Changing a small binder against a 4Fe-4S ferredoxin, mutation by mutation

The target is a 4Fe-4S ferredoxin, or one domain of it: MGEAWLWSTWVKAGRLRNADVAIVAACLPFVNPKLYQEITRNKVVLLACPEREHSALYGKIASMIRSSRPRSITVVSIDGSPHCALLHASVNEAEYILDEGIPRRHSVVVDGEELREISPNAVRVARYLSIVEELIRKNPEALEELAKHSLEYRNSLARASKGDAPRA
The binder is an 80-residue helical miniprotein, which starts as: GELEELYEIYKELFESKEEMEKFVDEFYDIIKKALEENGGDKYAAFHMLMDIRAEFPEEMHNFINDVIILYAEKYFNENN

Backbone model:
């Protein structure tokens, strides 16, 4: 209760100094309060929602790192949410801008229930759709996995199976 | 309990604890409606609630965020 949002938190706030900071998708405490509590135990929490906040999150995060020097950053987003992936990308960009890093971990919440760690490289690859396309060609089973999670994709398969031409 | 803690944080927004509790009860109905309108999809409901929150003055936003979280803790946590 009383959790601060990243965008509304002063980058020099004293509680950030040498803290283990968690930047967490703002919807997670609503979607899965138990998992949220487990993830955020013993951390200073900053809620963020890229859909509701300005796209300059990387600038805010970079300023916070430089000004408060947190001990670590944990980033948690909702898997499959296109806007929420920006939390991860913003931390990658902040470290690039600063030309320095701090200990950090990235995770996604799969299907609202499972916390799964990812590398910063998963986020980098996701920004380059030409690379992703080649990976899918070489590993077509990825689409079987996608169908387990994505209603949008499953709906596209259903339309194709009715004999309609593939959608452009 | 949790409503007393909520009032201690946000009492300057309300004339009384009873006024705050009435708001919470009414907002719980708004959360329930958002879930129903979205077929139980918690992500879609959350974003609808953020649109609703935007209609309130900014000084109310943190309070509304906490009400949304309390709802989830009360109704989602025990049986998932």
């Amino acid at each position: 209760m009383g959790e601060a949002w990243l965008w509304s938190t002063w980058v020099k706030a004293g509680r950030l100094r040498n803290a283990d900071v968690a930047i967490v998708a703002a919807c997670l405490p609503f979607v899965n309060p138990k998992l949220y509590q487990e993830i955020t135990r013993n951390k200073v929490v900053l809620l963020a929602c890229p859909e509701r906040e300005h796209s300059a999150l990387y600038g805010k995060i970079a300023s916070m790192i430089r000004s408060s020097r947190p001990r670590s950053i944990t980033v948690v987003s909702i898997d499959g949410s296109p806007h929420c992936a920006l939390l991860h990308a913003s931390v990658n960009e902040a470290e690039y801008i600063l030309d320095e890093g701090i200990p950090r971990r990235h995770s996604v919440v799969v299907d609202g229930e499972e916390l799964r760690e990812i590398s910063p490289n998963a986020v980098r690859v996701a920004r380059y759709l030409s690379i992703v396309e080649e990976l899918i060609r070489k590993n077509p089973e990825a689409l079987e996995e996608l169908a387990k999670h994505s209603l949008e994709y499953r709906n596209s398969l259903a339309r194709a199976s009715k004999g309609d031409a593939p959608r452009a | 309990g949790e409503l007393e803690e909520l009032y201690e944080i946000y009492k300057e927004l309300f004339e009384s604890k009873e006024e705050m509790e009435k708001f919470v009860d009414e907002f719980y109905d708004i959360i329930k409606k958002a879930l129903e309108e979205n077929g139980g999809d918690k992500y879609a409901a959350f974003h609808m609630l953020m649109d609703i929150r935007a209609e309130f003055p900014e000084e109310m936003h943190n309070f509304i965020n906490d009400v949304i979280i309390l709802y989830a803790e009360k109704y989602f946590n025990e049986n998932n």

Every structure here is a computed model, and every statement about binding is a computed prediction, not a measurement.

The binder covers a mostly greasy patch of the target. At its centre is the target's Phe30, on a helix with Pro29, Val31 and Pro33, and next to it lie Ala26 and Cys27. To one side is the target's N-terminal stretch, with Met1 and Trp5. Nearby, Glu51 and Arg52 add charge. Binder helix 1 leans on Met1, helix 2 reaches Phe30, and helices 3 and 4 cover most of the rest. Each candidate below changes the parent sequence, meaning the best design so far, and replaces it only if it is predicted to bind better.

I only have budget for variants that improve binding. Does L6N/Y43F/A45Q/N65K qualify? In the parent sequence, Leu6 on helix 1 packs against the target's Met1. On helix 3, Tyr43 touches Cys27, Val31 and Ile78, while Ala45 only grazes Phe30. Asn65 on helix 4 rests on Trp5.

Prediction: It doesn't; binding drops sharply, and the parent sequence stays. The model no longer settles on a dependable arrangement, so no new contacts can be read. One plausible contributor is L6N, which puts a polar side chain where a greasy one met Met1, but the four mutations are not separated.

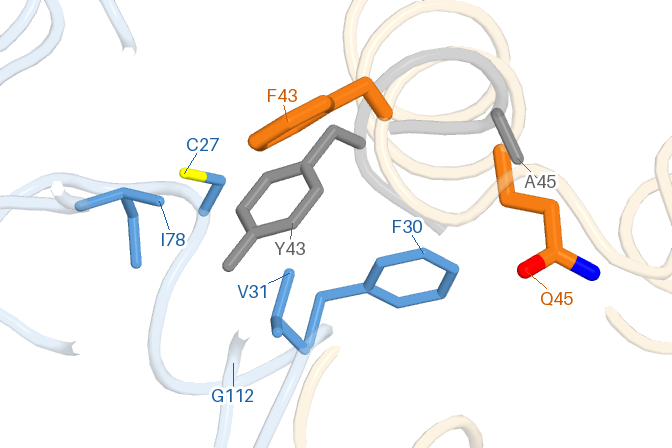
Close-up of Y43F and A45Q, with the old side chains gray, the new ones orange, and the target's Cys27, Phe30, Val31, Ile78 and Gly112 blue. Throughout, dashed lines are the polar contacts of just the one model drawn; the discussion ignores those that don't recur across predictions.

I'm planning to introduce D66E/I69M/A72F/N77P. What happens to binding? All but the last sit on helix 4. Asp66 packs on the target's Met1 and its side chain hydrogen-bonds to the backbone of Gly2. Ile69 packs on Pro29, and Ala72 fits against Phe30 and Pro33. Asn77, in the C-terminal loop, lightly touches Pro33, Lys34 and Gln37.

Prediction: Binding decreases by a large margin, and the parent sequence is kept. Again the binder has no trustworthy placement. Phenylalanine is far larger than alanine, so A72F may crowd a close contact, though any of the four could share the blame.

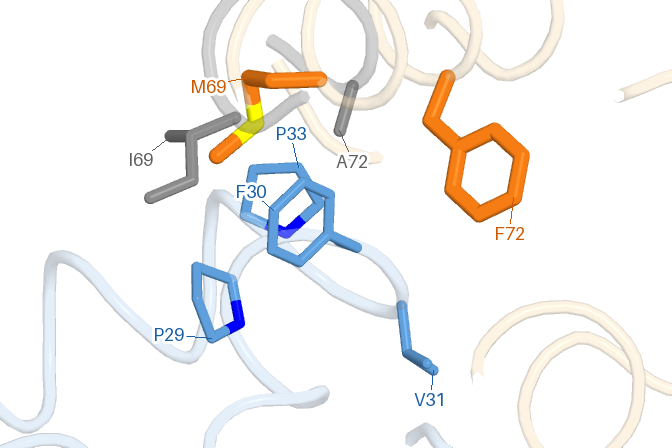
Close-up of A72F and I69M, with the target's Pro29, Phe30, Val31 and Pro33.

State how the R53K/D66S/Y71F/F76L substitution alters the interaction between the binder and the target. Arg53 on helix 3 brushes Trp5, and Tyr71 on helix 4 brushes Phe30. Asp66 holds Met1 and the Gly2 backbone, as before. Phe76, in the loop, packs on Phe30 and Pro33.

Prediction: The interaction is diminished, and the parent sequence stays. Lys53 and Phe71 make the same light contacts as their predecessors. Ser66 only skims Gly2, Leu76 keeps Phe30 but not Pro33, and Leu6 comes away from Met1. Serine's short side chain may leave the Met1 side less well covered.

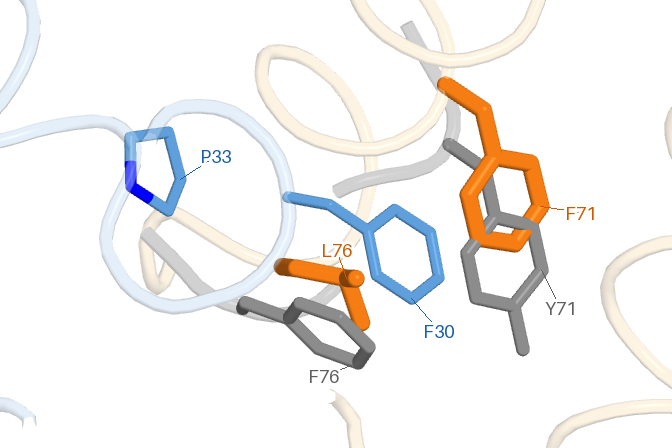
Close-up of F76L and Y71F, with the target's Phe30 and Pro33.

I only have budget for variants that improve binding. Does D51E/D66E qualify? Asp51 on helix 3 forms a salt bridge with the target's Arg52, and Asp66 makes its contacts with Met1 and Gly2. Both mutations keep the negative charge and lengthen the side chain.

Prediction: It doesn't; binding goes down, and the parent sequence is unchanged. Glu51 keeps the salt bridge. Glu66 touches Met1 and Gly2 and hydrogen-bonds to the backbone of Gly2 and Glu3. His47 gains a hydrogen bond to the target's Glu51, while Ile9 loses Met1. These contacts do not explain the decline.

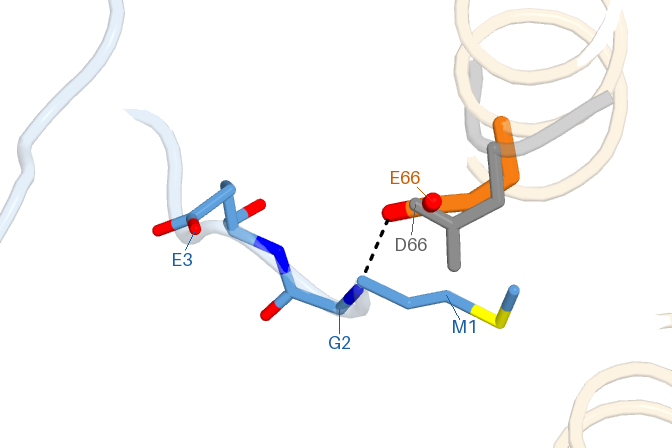
Close-up of D66E, with the target's Met1, Gly2 and Glu3.

I'm planning to introduce I31Y/H47R/N65K/I68V. What happens to binding? Ile31 on helix 2 and Ile68 on helix 4 both pack on Phe30. His47 on helix 3 packs on the target's Glu51, and its backbone hydrogen-bonds to Arg52. Asn65 rests on Trp5.

Prediction: Binding decreases greatly, and the parent sequence carries on. The modelled complex gives no reliable pose. Tyrosine is bulkier than isoleucine and carries a polar hydroxyl, so I31Y may disturb the greasy contact with Phe30, but the candidate cannot say which mutation matters most.

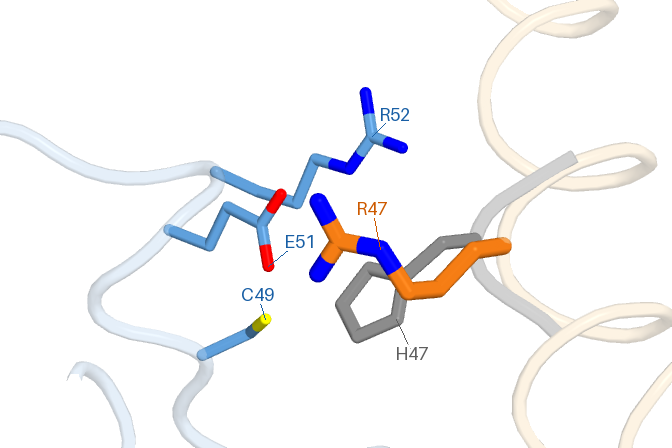
Close-up of H47R, with the variant laid onto the earlier design's pose and the target's Cys49, Glu51 and Arg52 shown.

State how the E2K/A54D substitution alters the interaction between the binder and the target. Glu2, at the start of helix 1, only grazes Met1. Ala54, on helix 3, has no steady contact with the target.

Prediction: The interaction is enhanced, and this candidate becomes the parent sequence. Lys2 still only grazes Met1, while Asp54 forms a salt bridge with the target's Arg52. Lys42 loses its hydrogen bond to the backbone of Val31, and Asn65 leaves Trp5. The new pairing of opposite charges is a likely source of the gain, though E2K is not tested apart from it.

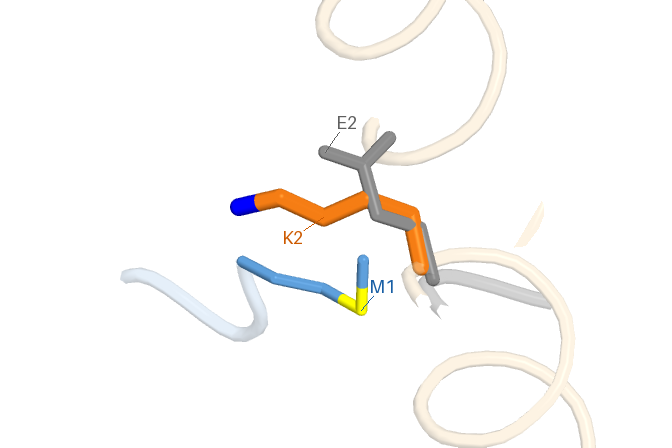
Close-up of E2K, with the target's Met1.

I only have budget for variants that improve binding. Does L70F/A72W qualify? Both residues are on helix 4: Leu70 packs on Met1, and Ala72 on Phe30 and Pro33.

Prediction: It doesn't; binding goes down by a large margin, and the parent sequence holds. Yet contacts are plentiful. Phe70 reaches Met1 and Glu3, and Trp72 touches Phe30 and Pro33 and hydrogen-bonds to the backbone of Phe30. Asn65 and Ile69 meet Trp5, Tyr71 packs on Phe30, and Phe76 lets go of Phe30. The added bulk may force a costly fit, but the contacts alone do not show it.

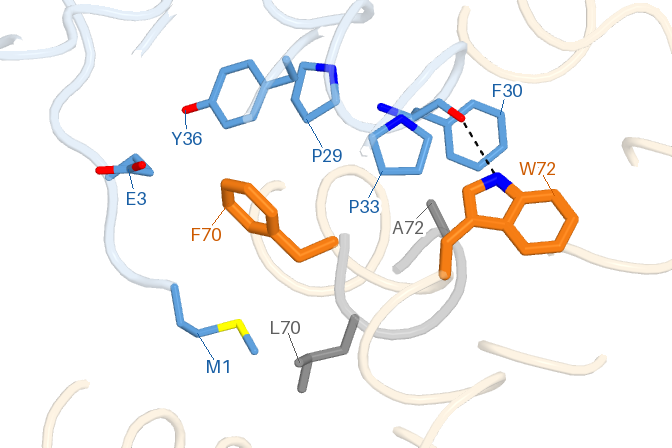
Close-up of A72W and L70F, with the target's Met1, Glu3, Pro29, Phe30, Pro33 and Tyr36.

I'm planning to introduce L6K/D66P. What happens to binding? Leu6 packs on Met1 from helix 1. From helix 4, Asp66 packs on the same residue and hydrogen-bonds to the Gly2 backbone.

Prediction: Binding decreases heavily, and the parent sequence remains. No dependable pose emerges. Proline tends to disrupt a helix, and L6K swaps a greasy side chain for a charged one. Either could contribute.

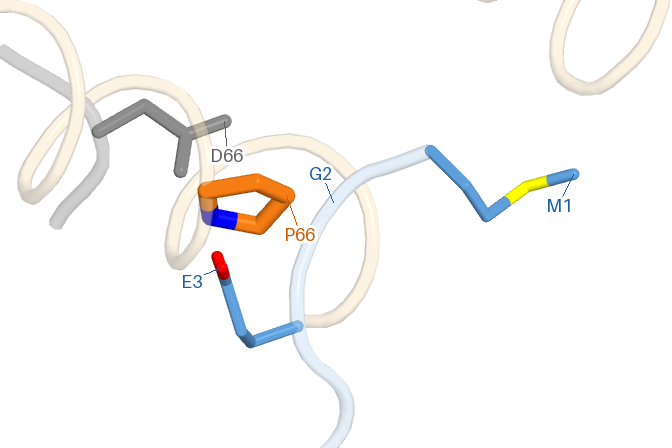
Close-up of D66P, with the target's Met1, Gly2 and Glu3.

State how the K42R/N77L substitution alters the interaction between the binder and the target. Lys42 on helix 3 packs on Phe30 and Val31. Asn77, in the loop, packs on Pro33 and Lys34 and hydrogen-bonds to the backbone of Lys34.

Prediction: The interaction is enhanced, and this candidate is the new parent sequence. Arg42 keeps its packing and adds a hydrogen bond to the backbone of Val31. Leu77 still packs on Pro33 and Lys34 but gives up the hydrogen bond, and Asn65 returns to Trp5. Arginine's extra hydrogen-bonding capacity may help, though the two mutations arrive together.

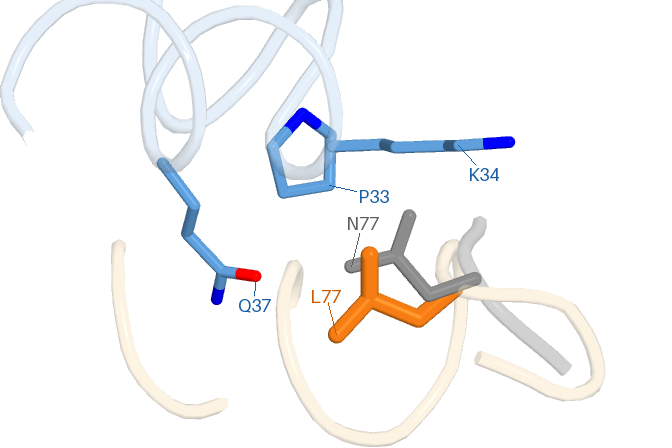
Close-up of N77L, with the target's Pro33, Lys34 and Gln37.

I only have budget for variants that improve binding. Does R42K/L49F qualify? Arg42 packs on Phe30 and Val31 and hydrogen-bonds to the Val31 backbone. Leu49, also on helix 3, packs on Phe30.

Prediction: It doesn't; binding goes down, and the parent sequence stays. Lys42 keeps the packing but not the hydrogen bond, and Phe49 has no lasting contact with the target. His47 gains a hydrogen bond to Arg52. The two lost contacts fit the decline, but their shares are unknown.

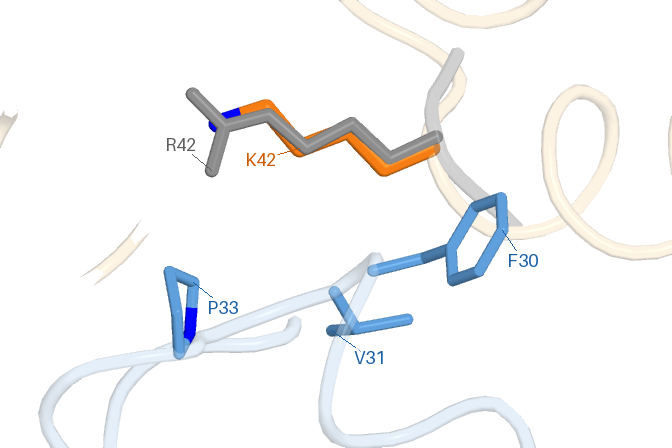
Close-up of R42K, with the target's Phe30, Val31 and Pro33.

I'm planning to introduce E5V/R42Y. What happens to binding? Glu5 on helix 1 packs on Met1, and Arg42 holds Phe30 and Val31 as just described.

Prediction: Binding decreases by a wide margin, and the parent sequence is retained. The binder's placement becomes unreliable. Tyrosine lacks arginine's positive charge and flexible length, so it may be a poor stand-in at position 42, but E5V may also play a part.

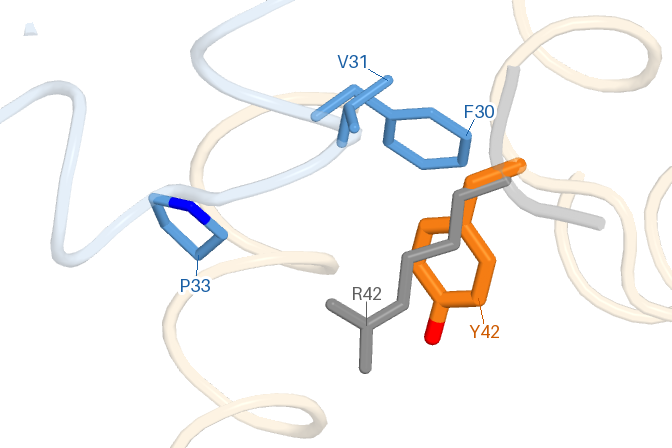
Close-up of R42Y, with the target's Phe30, Val31 and Pro33.

State how the L6H/Y71N substitution alters the interaction between the binder and the target. Leu6 packs on Met1, and Tyr71 lightly touches Phe30.

Prediction: The interaction is strongly diminished, and the parent sequence stands. Neither His6 nor Asn71 keeps a steady contact. Ile9 also leaves Met1, Asp66 loses its hydrogen bond to Gly2, and Ala72 loses Pro33, while Ala45 gains Phe30. Histidine is more polar than leucine, which may weaken the hold on Met1.

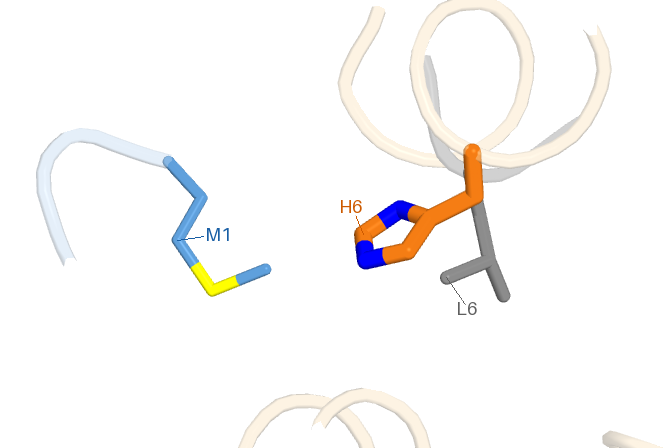
Close-up of L6H, with the old binder laid onto the new pose and the target's Met1 shown.

I only have budget for variants that improve binding. Does I9L/D25S/D66L/F76L qualify? Ile9 on helix 1 packs on Met1, and Asp25 on helix 2 touches nothing on the target. Asp66 packs on Met1 and hydrogen-bonds to the Gly2 backbone. Phe76 packs on Phe30 and Pro33.

Prediction: It qualifies; binding goes up, and this candidate becomes the parent sequence. Leu9 only grazes Met1, and Ser25 stays clear of the target. Leu66 keeps Met1 without the hydrogen bond, and Leu76 keeps both its partners. Met50 now packs on Trp5, but the binder's Glu73 sits near the target's Glu3, an unfavourable pairing of like charges. Greasy leucine suits Met1, yet the contacts do not show which mutation brings the gain.

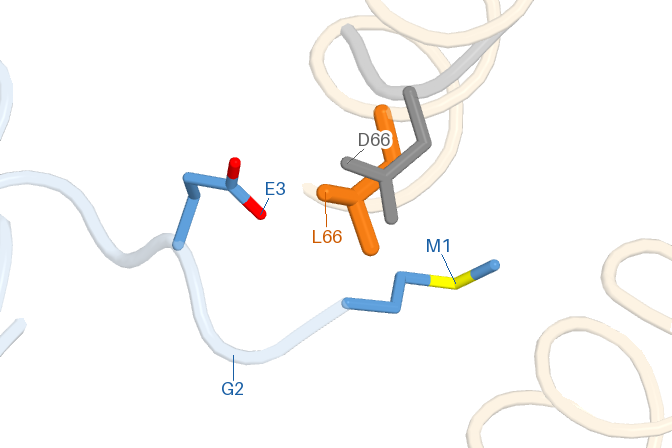
Close-up of D66L, with the target's Met1, Gly2 and Glu3.

I'm planning to introduce E5K/E58P/F63H/E78K. What happens to binding? Glu5 now only brushes Met1. Glu58 and Phe63 on helix 4, and Glu78 in the loop, have no steady contact with the target.

Prediction: Binding decreases, and the parent sequence is kept. Lys5 still brushes Met1, and the other three new residues remain out of contact. Ile69 gains Glu3, while Leu6 loses Met1. That loss may matter, but the contacts do not tie it to any one mutation.

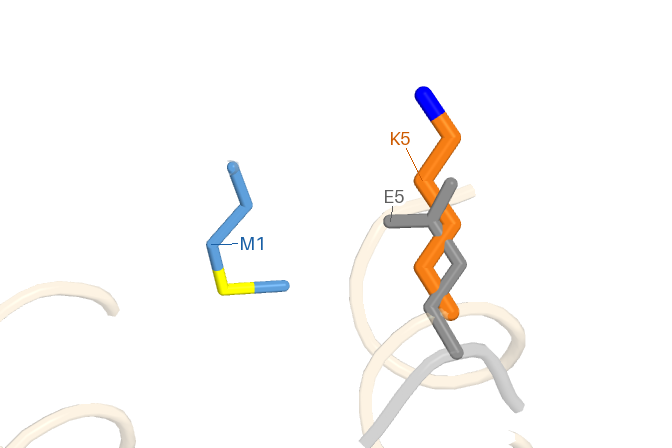
Close-up of E5K, with the target's Met1.

State how the N62Q/L66D substitution alters the interaction between the binder and the target. Asn62 on helix 4 lightly touches Ser8, and Leu66 packs on Met1.

Prediction: It leaves the interaction essentially unaltered, so the parent sequence stays. Gln62 hydrogen-bonds to the backbone of Glu3. Asp66 packs on Met1 and regains the hydrogen bond to the Gly2 backbone. Glu5 packs on Met1, Ile69 meets Glu3, and the Glu73 clash of charges disappears. Burying more polar groups may cost about as much as these contacts return.

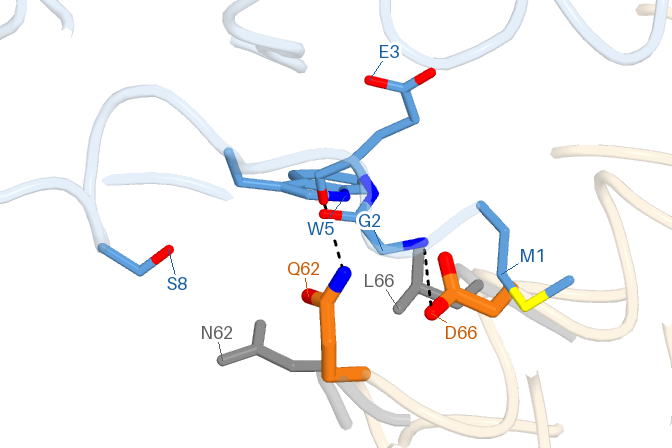
Close-up of L66D and N62Q, with the target's Met1, Gly2, Glu3, Trp5 and Ser8.

I only have budget for variants that improve binding. Does F46D/I68W qualify? Phe46 on helix 3 packs on Ala26, Cys27 and Phe30, and Ile68 on helix 4 also packs on Phe30.

Prediction: It doesn't; binding falls steeply, and the parent sequence is unchanged. The model finds no dependable pose. F46D places a negative charge where an aromatic ring met greasy neighbours, a likely problem, though I68W adds bulk nearby and is not ruled out.

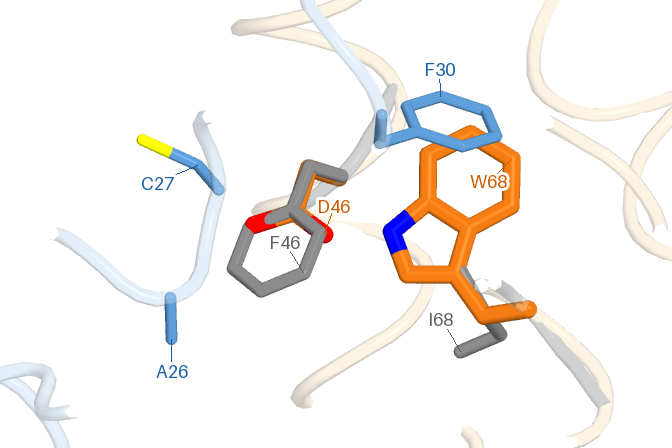
Close-up of F46D and I68W, with the variant laid onto the earlier design's pose and the target's Ala26, Cys27 and Phe30 shown.

I'm planning to introduce K17Q/L66D. What happens to binding? Lys17 on helix 2 has no steady contact with the target, and Leu66 packs on Met1.

Prediction: Binding stays put, and the parent sequence remains. Gln17 is still out of contact. Asp66 packs on Met1 and hydrogen-bonds to the Gly2 backbone, and the strain between Glu73 and Glu3 goes away. Met50 leaves Trp5, however, and Leu70 leaves Met1. These gains and losses may roughly cancel.

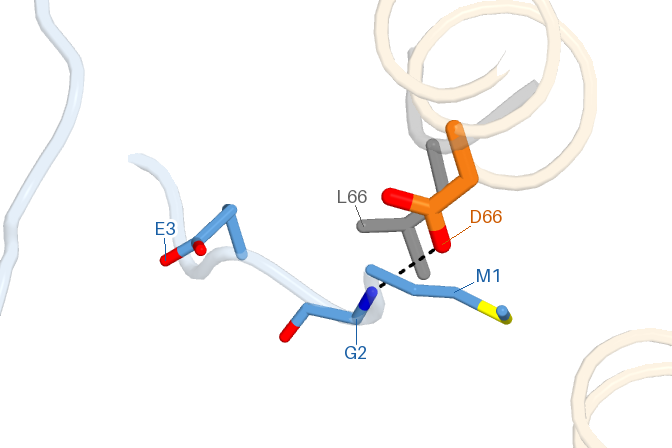
Close-up of L66D, with the target's Met1, Gly2 and Glu3.

The best design overall is therefore the I9L/D25S/D66L/F76L candidate, which also carries E2K, A54D, K42R and N77L: GKLEELYELYKELFESKEEMEKFVSEFYDIIKKALEENGGDRYAAFHMLMDIRDEFPEEMHNFINLVIILYAEKYLLENN

It is predicted to bind far better than the starting design, with a confidently modelled interface.

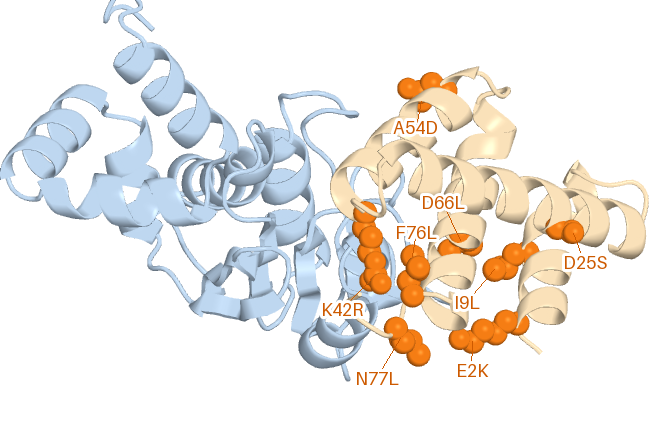
The whole final complex, with the target pale blue, the binder pale orange, and the side chains that differ from the start as orange spheres.

What does this target want from a binder? The predictions favor a greasy surface around Phe30, supplied by Ile31, Leu35, Phe46, Leu49 and Ile68. Position 46 looks best left aromatic, since the candidate with aspartate there fails badly. Position 72 seems to need a small residue: both candidates with a large aromatic there lose heavily. Leucine at position 6 suits Met1, and every candidate with a polar or charged replacement fares much worse, always alongside other mutations.

At position 42, the predictions favor a long, positively charged side chain, arginine over lysine, that packs on Phe30 and Val31 and hydrogen-bonds to the Val31 backbone. Facing the target's Arg52, acidic residues at 51 and 54 are the natural match. Position 66 accepts leucine or aspartate about equally, while serine, glutamate and proline appear only in weaker candidates. Leucine at 77 appears in a gain and proline in a large loss, whereas leucine at 76 appears in both a gain and a loss. Lysine at 65 is best avoided, as both candidates carrying it drop sharply. Because every candidate combines mutations, these are leanings, not isolated effects.